Mutating a nanobody against a Sulfitobacter blue-light sensor

The target is a Sulfitobacter protein of the "sensors of blue-light using FAD" family.

Target sequence: MIYQMIYFSTAVARLNEAQISDLLKQSKANNARDGLTGLLVYHDRLFFQIIEGDRDKVEACYNRIQKDQRHRKLFLMWEGDSEKRAFDDWKMAYECEATHASSLSIQKLKKNPSDVTGGDPYIACAIQNVLSDFRELR

Starting nanobody, numbered sequentially along its chain: DVQLQESGGGLVQAGGSLRLSCAASGSVSKFIVMGWWRQAPGKEREFVARIFIGGFTELADSVKGRFTISIDSAENTLALQMNRLKPEDTAVYYCFAFNYDEYWGQGTQVTVSS

Folding the sequences together gives this model.
């Protein structure tokens, strides 16, 4: 069984391009080491993440985010088990054009969220619903 | 500035139903989270229900199966449908919203008589 968590958090301050690059590199390395796959979306000061893997590793990742001083508020939206992973790797989406192999633009993600999933209909629906509402946050 | 205004509170007999509404000065779809908290006399404010961007909901264990939270897009309101009310549900109910800052309504009294 694969454990999945979906959560929101807010950054203490808006991230600049260098900070986004550092966050992507650090998160990619940590998640690869821990066997975690998923998707992190960053928009304006909002993080939306789907993270999956072994339960202990997923829970440890969530606990690190709770203690990270770069995050102000954390909301766990959903957690549960799945028979298989929804993601092949871990990627980050944000407003700017992709500058790293593990990143993509939010606009590309909105257009076809199933391109980043292995066809899990619940996960794809969650991404689609959140991204359609994202524009109204501004 | 976001302003939240609750309505729909009142007196109801145990077993009855009430529907609370919360109007926001902007679009209710602008918020990462909206929800309801309540405070009974002499107690701390406690979580009741919330709805996340994307439509996911969470309810406190004490109200699961009895309360339903929803967004009414046509009326631009957050709603709390409260069924099978108990005297223990008596409280001031506050609308809550979060979009980088927290916003709270003034509260609406719900009183459930035995």
């Amino acid at each position: 069984m694969i454990y999945q968590m979906i959560y929101f958090s807010t950054a203490v301050a808006r991230l600049n391009e260098a900070q986004i690059s550092d966050l992507l590199k650090q998160s990619k390395a940590n998640n690869a080491r821990d066997g975690l796959t998923g998707l992190l979306v960053y928009h304006d000061r909002l993080f939306f993440q789907i993270i999956e893997g072994d339960r202990d590793k997923v829970e440890a990742c969530y606990n690190r985010i709770q203690k990270d001083q770069r995050h102000r508020k954390l909301f766990l939206m959903w957690e549960g088990d799945s028979e298989k992973r929804a993601f092949d790797d871990w990627k980050m989406a944000y407003e700017c054009e992709a500058t790293h192999a593990s990143s993509l633009s939010i606009q590309k993600l909105k257009k076809n969220p199933s391109d980043v999933t292995g066809g899990d209909p619940y996960i794809a629906c969650a991404i689609q619903n959140v991204l359609s509402d994202f524009r109204e946050l501004r | 500035d976001v302003q939240l205004q609750e309505s729909g509170g009142g007196l109801v007999q145990a077993g009855g139903s009430l529907r609370l509404s919360c109007a926001a000065s902007g679009s209710v779809s602008k918020f990462i989270v909206m929800g309801w908290w309540r405070q009974a006399p002499g107690k701390e404010r406690e979580f009741v229900a919330r709805i996340f961007i994307g439509g996911f909901t969470e309810l406190a264990d004490s109200v699961k199966g009895r309360f339903t939270i929803s967004i009414d897009s046509a009326e631009n309101t957050l709603a709390l449908q409260m069924n099978r009310l108990k005297p223990e549900d008596t409280a001031v109910y506050y609308c809550f919203a979060f979009n980088y800052d927290e916003y709270w309504g003034q509260g609406t009294q719900v009183t459930v008589s035995s």

Every structure and every verdict on binding here comes from prediction, not measurement.

Binder F31 in CDR1 grazes target L137, while Y100 in CDR3 rests against target T10 and R45. What do F31H and Y100N do?

Result: They are predicted to diminish binding, so the start remains the parent, the design we build on. H31 has no lasting contact, and N100 keeps only a backbone hydrogen bond to target R72. Lost ring packing may be responsible.

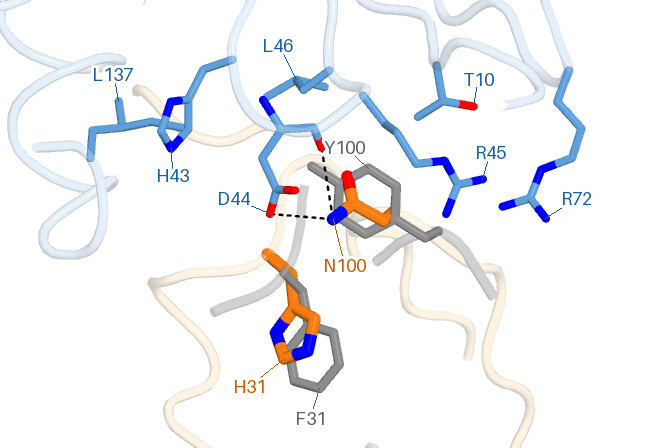
Y100N and F31H near target T10, R45 and L137, with old side chains gray, new ones orange and target residues blue. Here and below, any dashes link polar atoms that lie close in one sampled model; the text counts only contacts that most of the models share.

Binder F56 in CDR2 lies against target M77, Y122 and A126. What if F56Y adds a hydroxyl while F31L changes the light contact with target L137?

Result: This is a poorer predicted binder. Its placement is too uncertain for contacts to explain why.

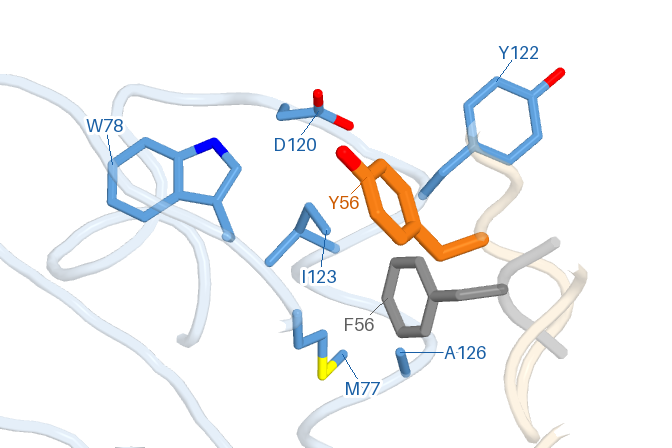
F56Y beside target M77, Y122 and A126.

Binder F52 in CDR2 sits on target F8, F75 and M77. How does F52Y fare alongside F31H?

Result: The pair is predicted to diminish binding. Y52 hydrogen-bonds to the backbone of target L76 and M77 but leaves F8 and F75, and H31 again finds no partner. The new bonds may not repay the lost aromatic packing.

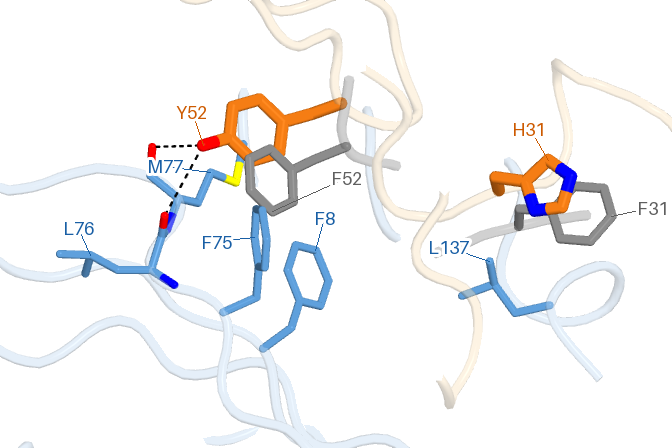
F52Y and F31H with target F8, F75, L76 and M77.

In CDR3, binder N99 brushes target L137 and binder D101 brushes target R72. What follows from N99V and D101S?

Result: We get a poorer predicted binder, with no reliable structure to suggest a cause.

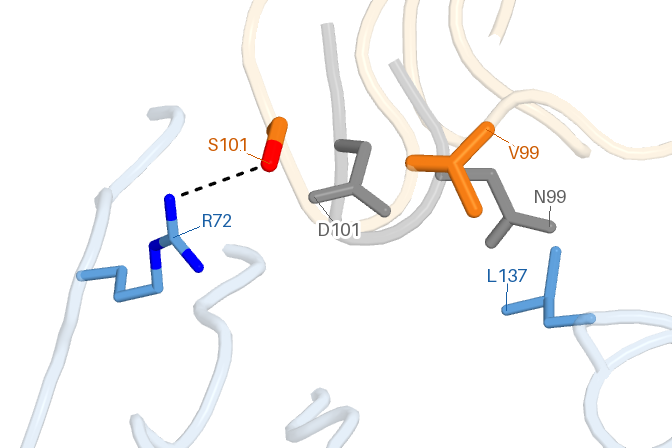
N99V and D101S near target R72 and L137.

Binder K30 in CDR1 skims target E136 and L137, and the backbone of G54 in CDR2 hydrogen-bonds to target D133. What about K30N with G54Y?

Result: They are predicted to diminish binding sharply. The placement is uncertain, though a ring may not fit where glycine sits.

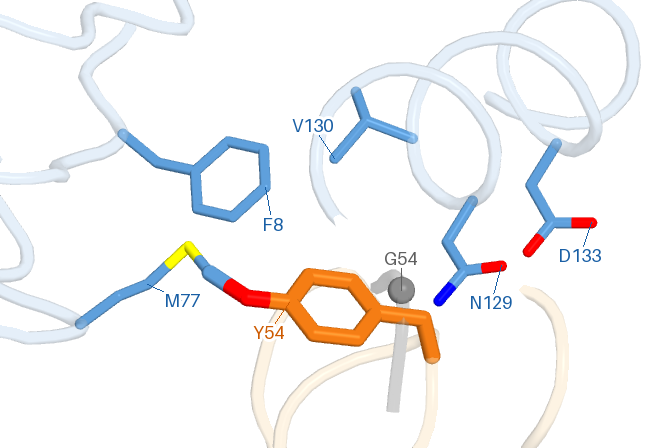
G54Y among target M77, N129 and D133.

Binder K30 and N99 both lightly touch target L137. Do K30S and N99D matter?

Result: The design is a poorer predicted binder. Neither new residue holds a contact, and binder S29 and G54 lose their hydrogen bonds to target E136 and D133. The more negative binder may suit this acidic stretch less well.

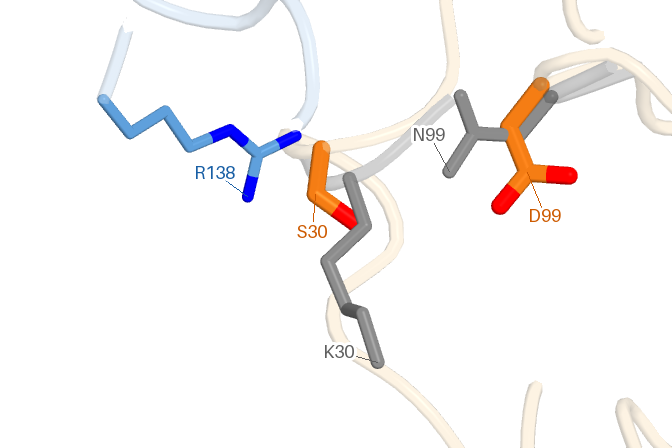
K30S and N99D near target R138, with the parent overlaid on the new pose.

Suppose F52V shrinks the side chain on target F8, F75 and M77, while G54R adds a positive charge near target D133. What happens?

Result: A far poorer predicted binder emerges, without a dependable placement. Lost packing and crowding are both plausible causes.

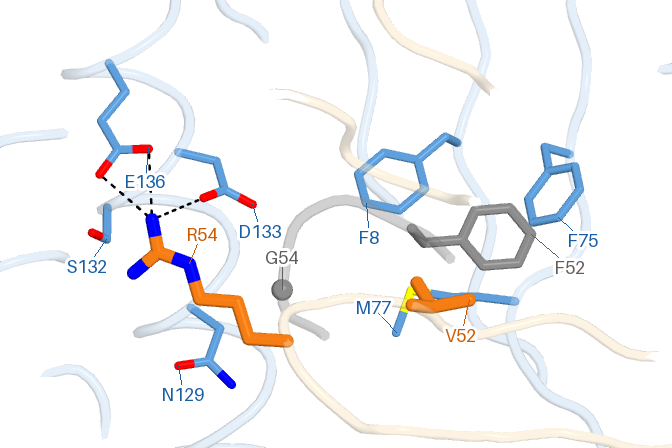
F52V and G54R with target F8, F75, M77 and D133.

Binder E58 in CDR2 has no regular partner, and binder Y100 leans on target T10 and R45. What do you expect from E58Q and Y100K?

Result: They are predicted to boost binding, and both pass into the new parent. Q58 hydrogen-bonds to the backbone of target L76 and M77. K100 forms a salt bridge with target D44, lies against L46 and bonds to the backbone of R138. Glutamine can donate hydrogen bonds where glutamate cannot, and lysine complements an acid, so either mutation could contribute.

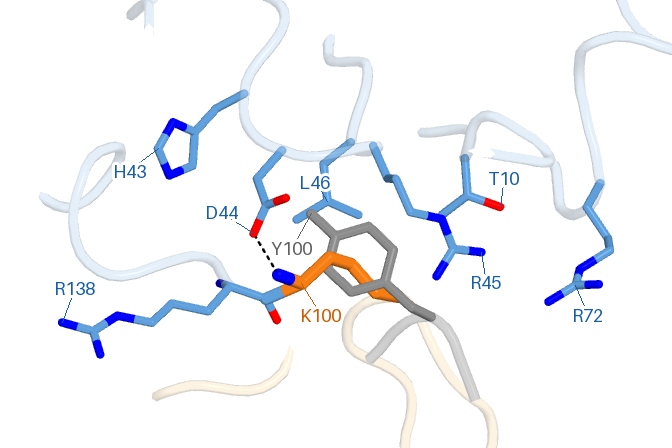
Y100K near target D44, L46 and R138.

In this parent, I32 in CDR1 touches target F8 and L137, and binder G54 just reaches target N129. How do I32M and G54M fare?

Result: This is a much poorer predicted binder. M32 meets target F8 and V130, and M54 meets target M77, A126 and N129. These contacts do not explain the drop, but the loop may need glycine's small size or backbone freedom.

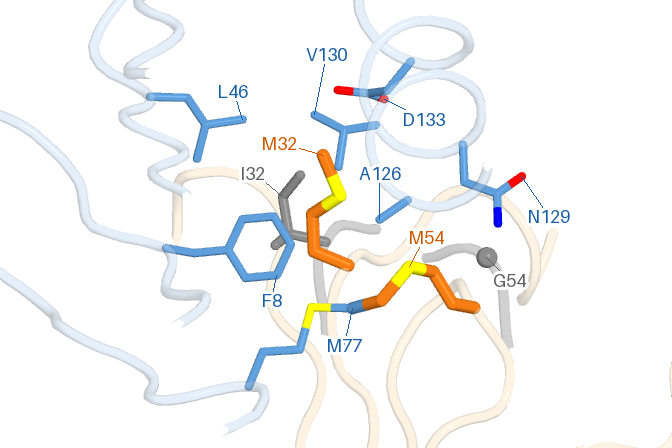
I32M and G54M with target F8, M77, N129 and V130.

In CDR3, F98 covers target T10, K73 and F75, and binder E102 forms a salt bridge with that same K73. What comes of F98Y and E102D?

Result: The design is a better predicted binder and becomes the parent. Y98 hydrogen-bonds to target T10 while staying on K73 and F75, and the shorter D102 keeps the salt bridge. Binder G55 and F56 also gain contacts with target Y122. The hydroxyl plausibly helps by adding a bond while preserving the ring, though neither mutation is tested alone.

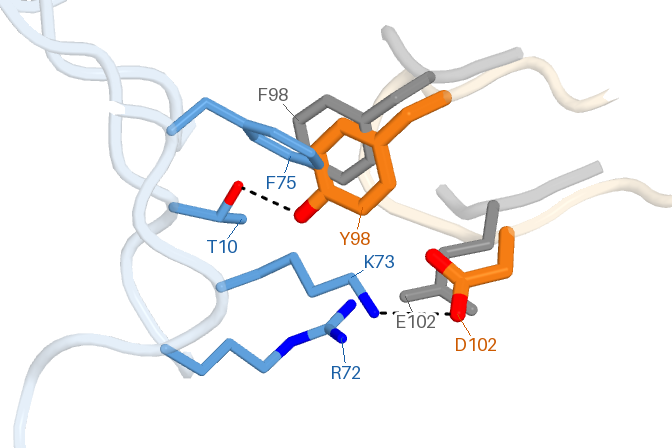
F98Y and E102D beside target T10, K73 and F75.

Binder S29 in CDR1 grazes target L137, and I53 in CDR2 nestles against target F8, D133 and L137. What do S29H and I53L change?

Result: Predicted binding is about the same, and the parent stays. H29 remains marginal, while L53 exchanges target F8 for F134, apparently an even hydrophobic trade.

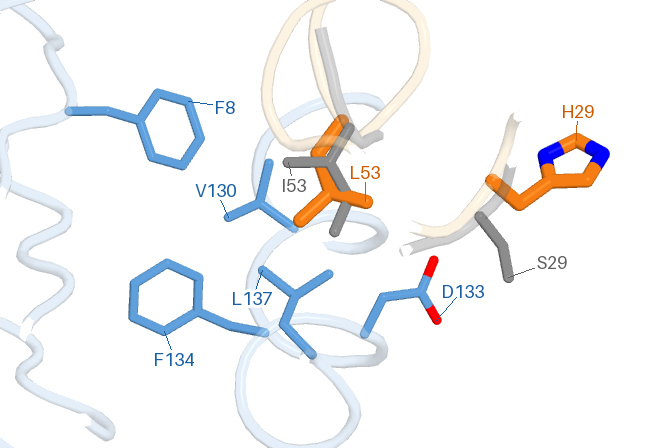
I53L and S29H with target F8, D133, F134 and L137.

Binder I53 adjoins target D133, and binder F56 now lies among target M77, W78, Y122 and I123. What if both turn polar through I53K and F56N?

Result: The mutations are predicted to diminish binding greatly. K53 touches only target D133, without a salt bridge. N56 bonds to the backbone of target M77 but packs only against I123. Lost hydrophobic contact probably outweighs that bond.

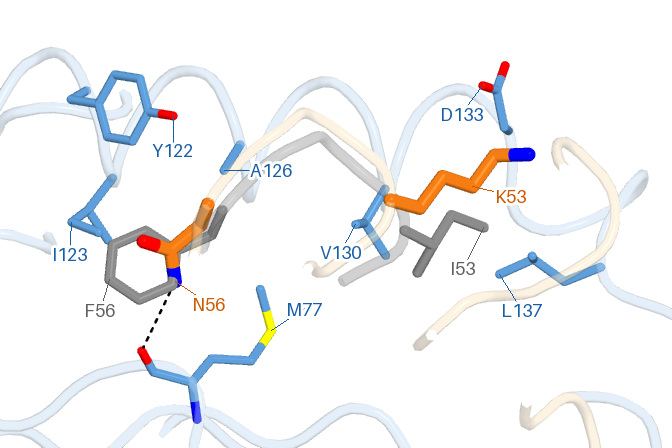
F56N and I53K near target M77, Y122, I123 and D133.

Binder I32 contacts target F8, L46 and L137, and binder F52 contacts target F8, F75 and M77. Where do I32M and F52I take us?

Result: They give a far poorer predicted binder. M32 keeps the same partners, but I52 retains only target M77, and binder F56 slips off target W78 and Y122. The missing ring is the likelier cause.

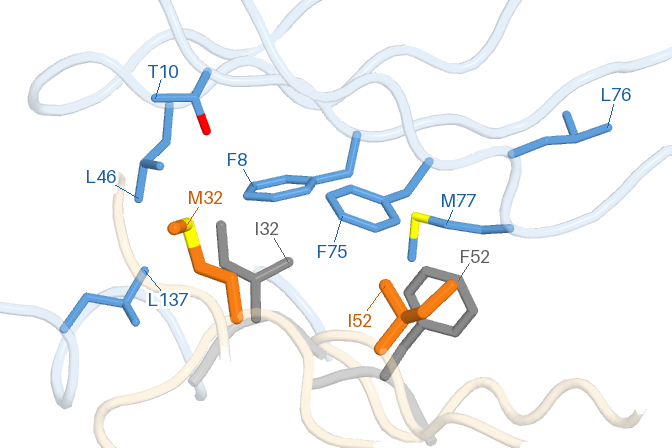
I32M and F52I with target F8, L46, F75 and M77.

Binder F31 now has no stable contact, while binder Y98 engages target T10, K73 and F75. How about F31I with Y98H?

Result: The pair is predicted to diminish binding strongly. H98 keeps those partners and I31 has none, so local contacts offer little explanation. Some CDR2 contacts disappear, suggesting a wider shift.

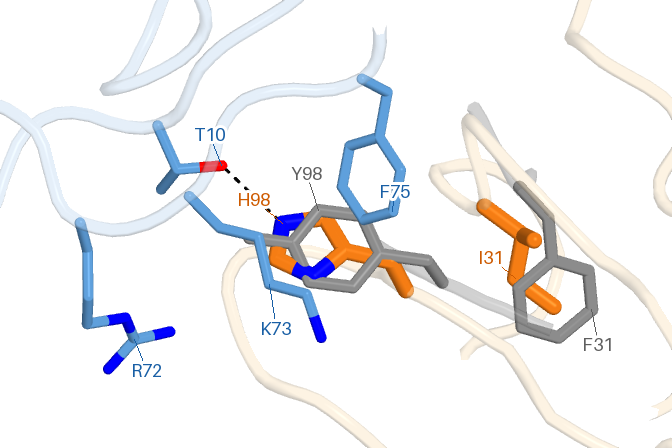
Y98H and F31I with target T10, K73 and F75.

Binder G54 now bonds through its backbone to target N129, and binder F52 still spans target F8, F75 and M77. What do F52L and G54V bring?

Result: The design is a much poorer predicted binder. L52 holds only target M77, while V54 presses on target M77, A126 and N129. A smaller anchor and a bulkier turn may together displace CDR2.

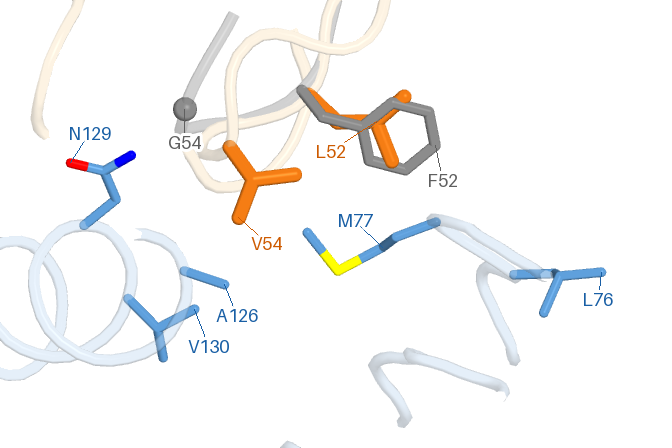
G54V and F52L near target M77, A126 and N129, with the parent overlaid on the new pose.

Binder F52 and F56 flank target M77, reaching F75 and Y122 respectively. What is the effect of F52V and F56V?

Result: They are predicted to diminish binding severely. Both valines touch only target M77, and neighboring CDR2 hydrogen bonds vanish. Valine seems too short to cover this surface.

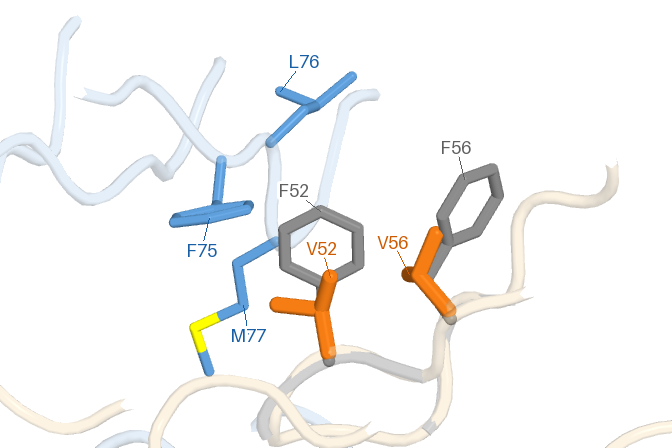
F56V and F52V near target F75, L76 and M77, with the parent overlaid on the new pose.

The backbone of binder T57 in CDR2 hydrogen-bonds to target Y122. What if T57S accompanies F52L, which replaces the ring on target F8, F75 and M77?

Result: This is a far poorer predicted binder. L52 reaches only target F75, S57 loses contact, and binder G55 releases target Y122. Leucine again appears unable to fill the ring's place, although T57S may contribute.

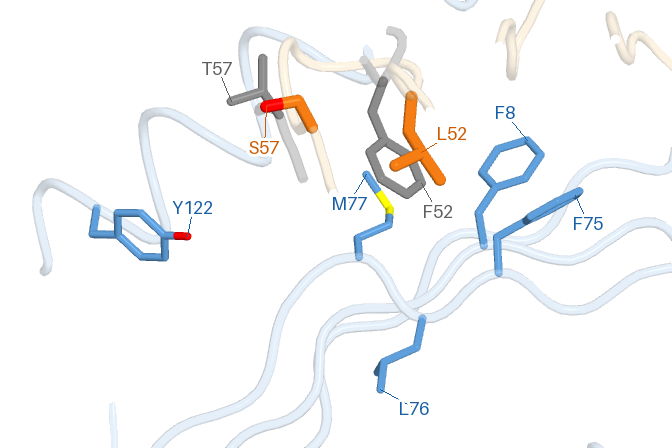
F52L and T57S with target F8, F75, M77 and Y122.

The best design carries E58Q, F98Y, Y100K and E102D. It is a far better predicted binder than the start, with a moderately confident modelled interface.

Final sequence: DVQLQESGGGLVQAGGSLRLSCAASGSVSKFIVMGWWRQAPGKEREFVARIFIGGFTQLADSVKGRFTISIDSAENTLALQMNRLKPEDTAVYYCFAYNKDDYWGQGTQVTVSS

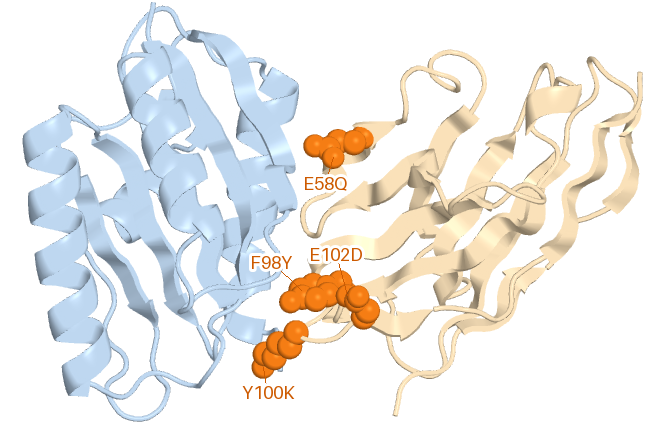
The final complex, with the target pale blue, the binder pale orange and the mutated side chains as orange spheres.

The predictions favor a hydrophobic center: binder F52 and F56 around target M77 and its aromatic neighbors, aliphatic side chains at binder positions 32 and 53 against target F8 and L137, and glycine at binder position 54. Around it they favor matched polar groups, with binder Q58 on the target backbone, Y98 on target T10, K100 on target D44, and the binder acids D101 and D102 on target R72 and K73. Although mutations always come in pairs here, the pattern argues against replacing binder F52 or F56, adding a side chain at 54, or trading central packing for polar contacts.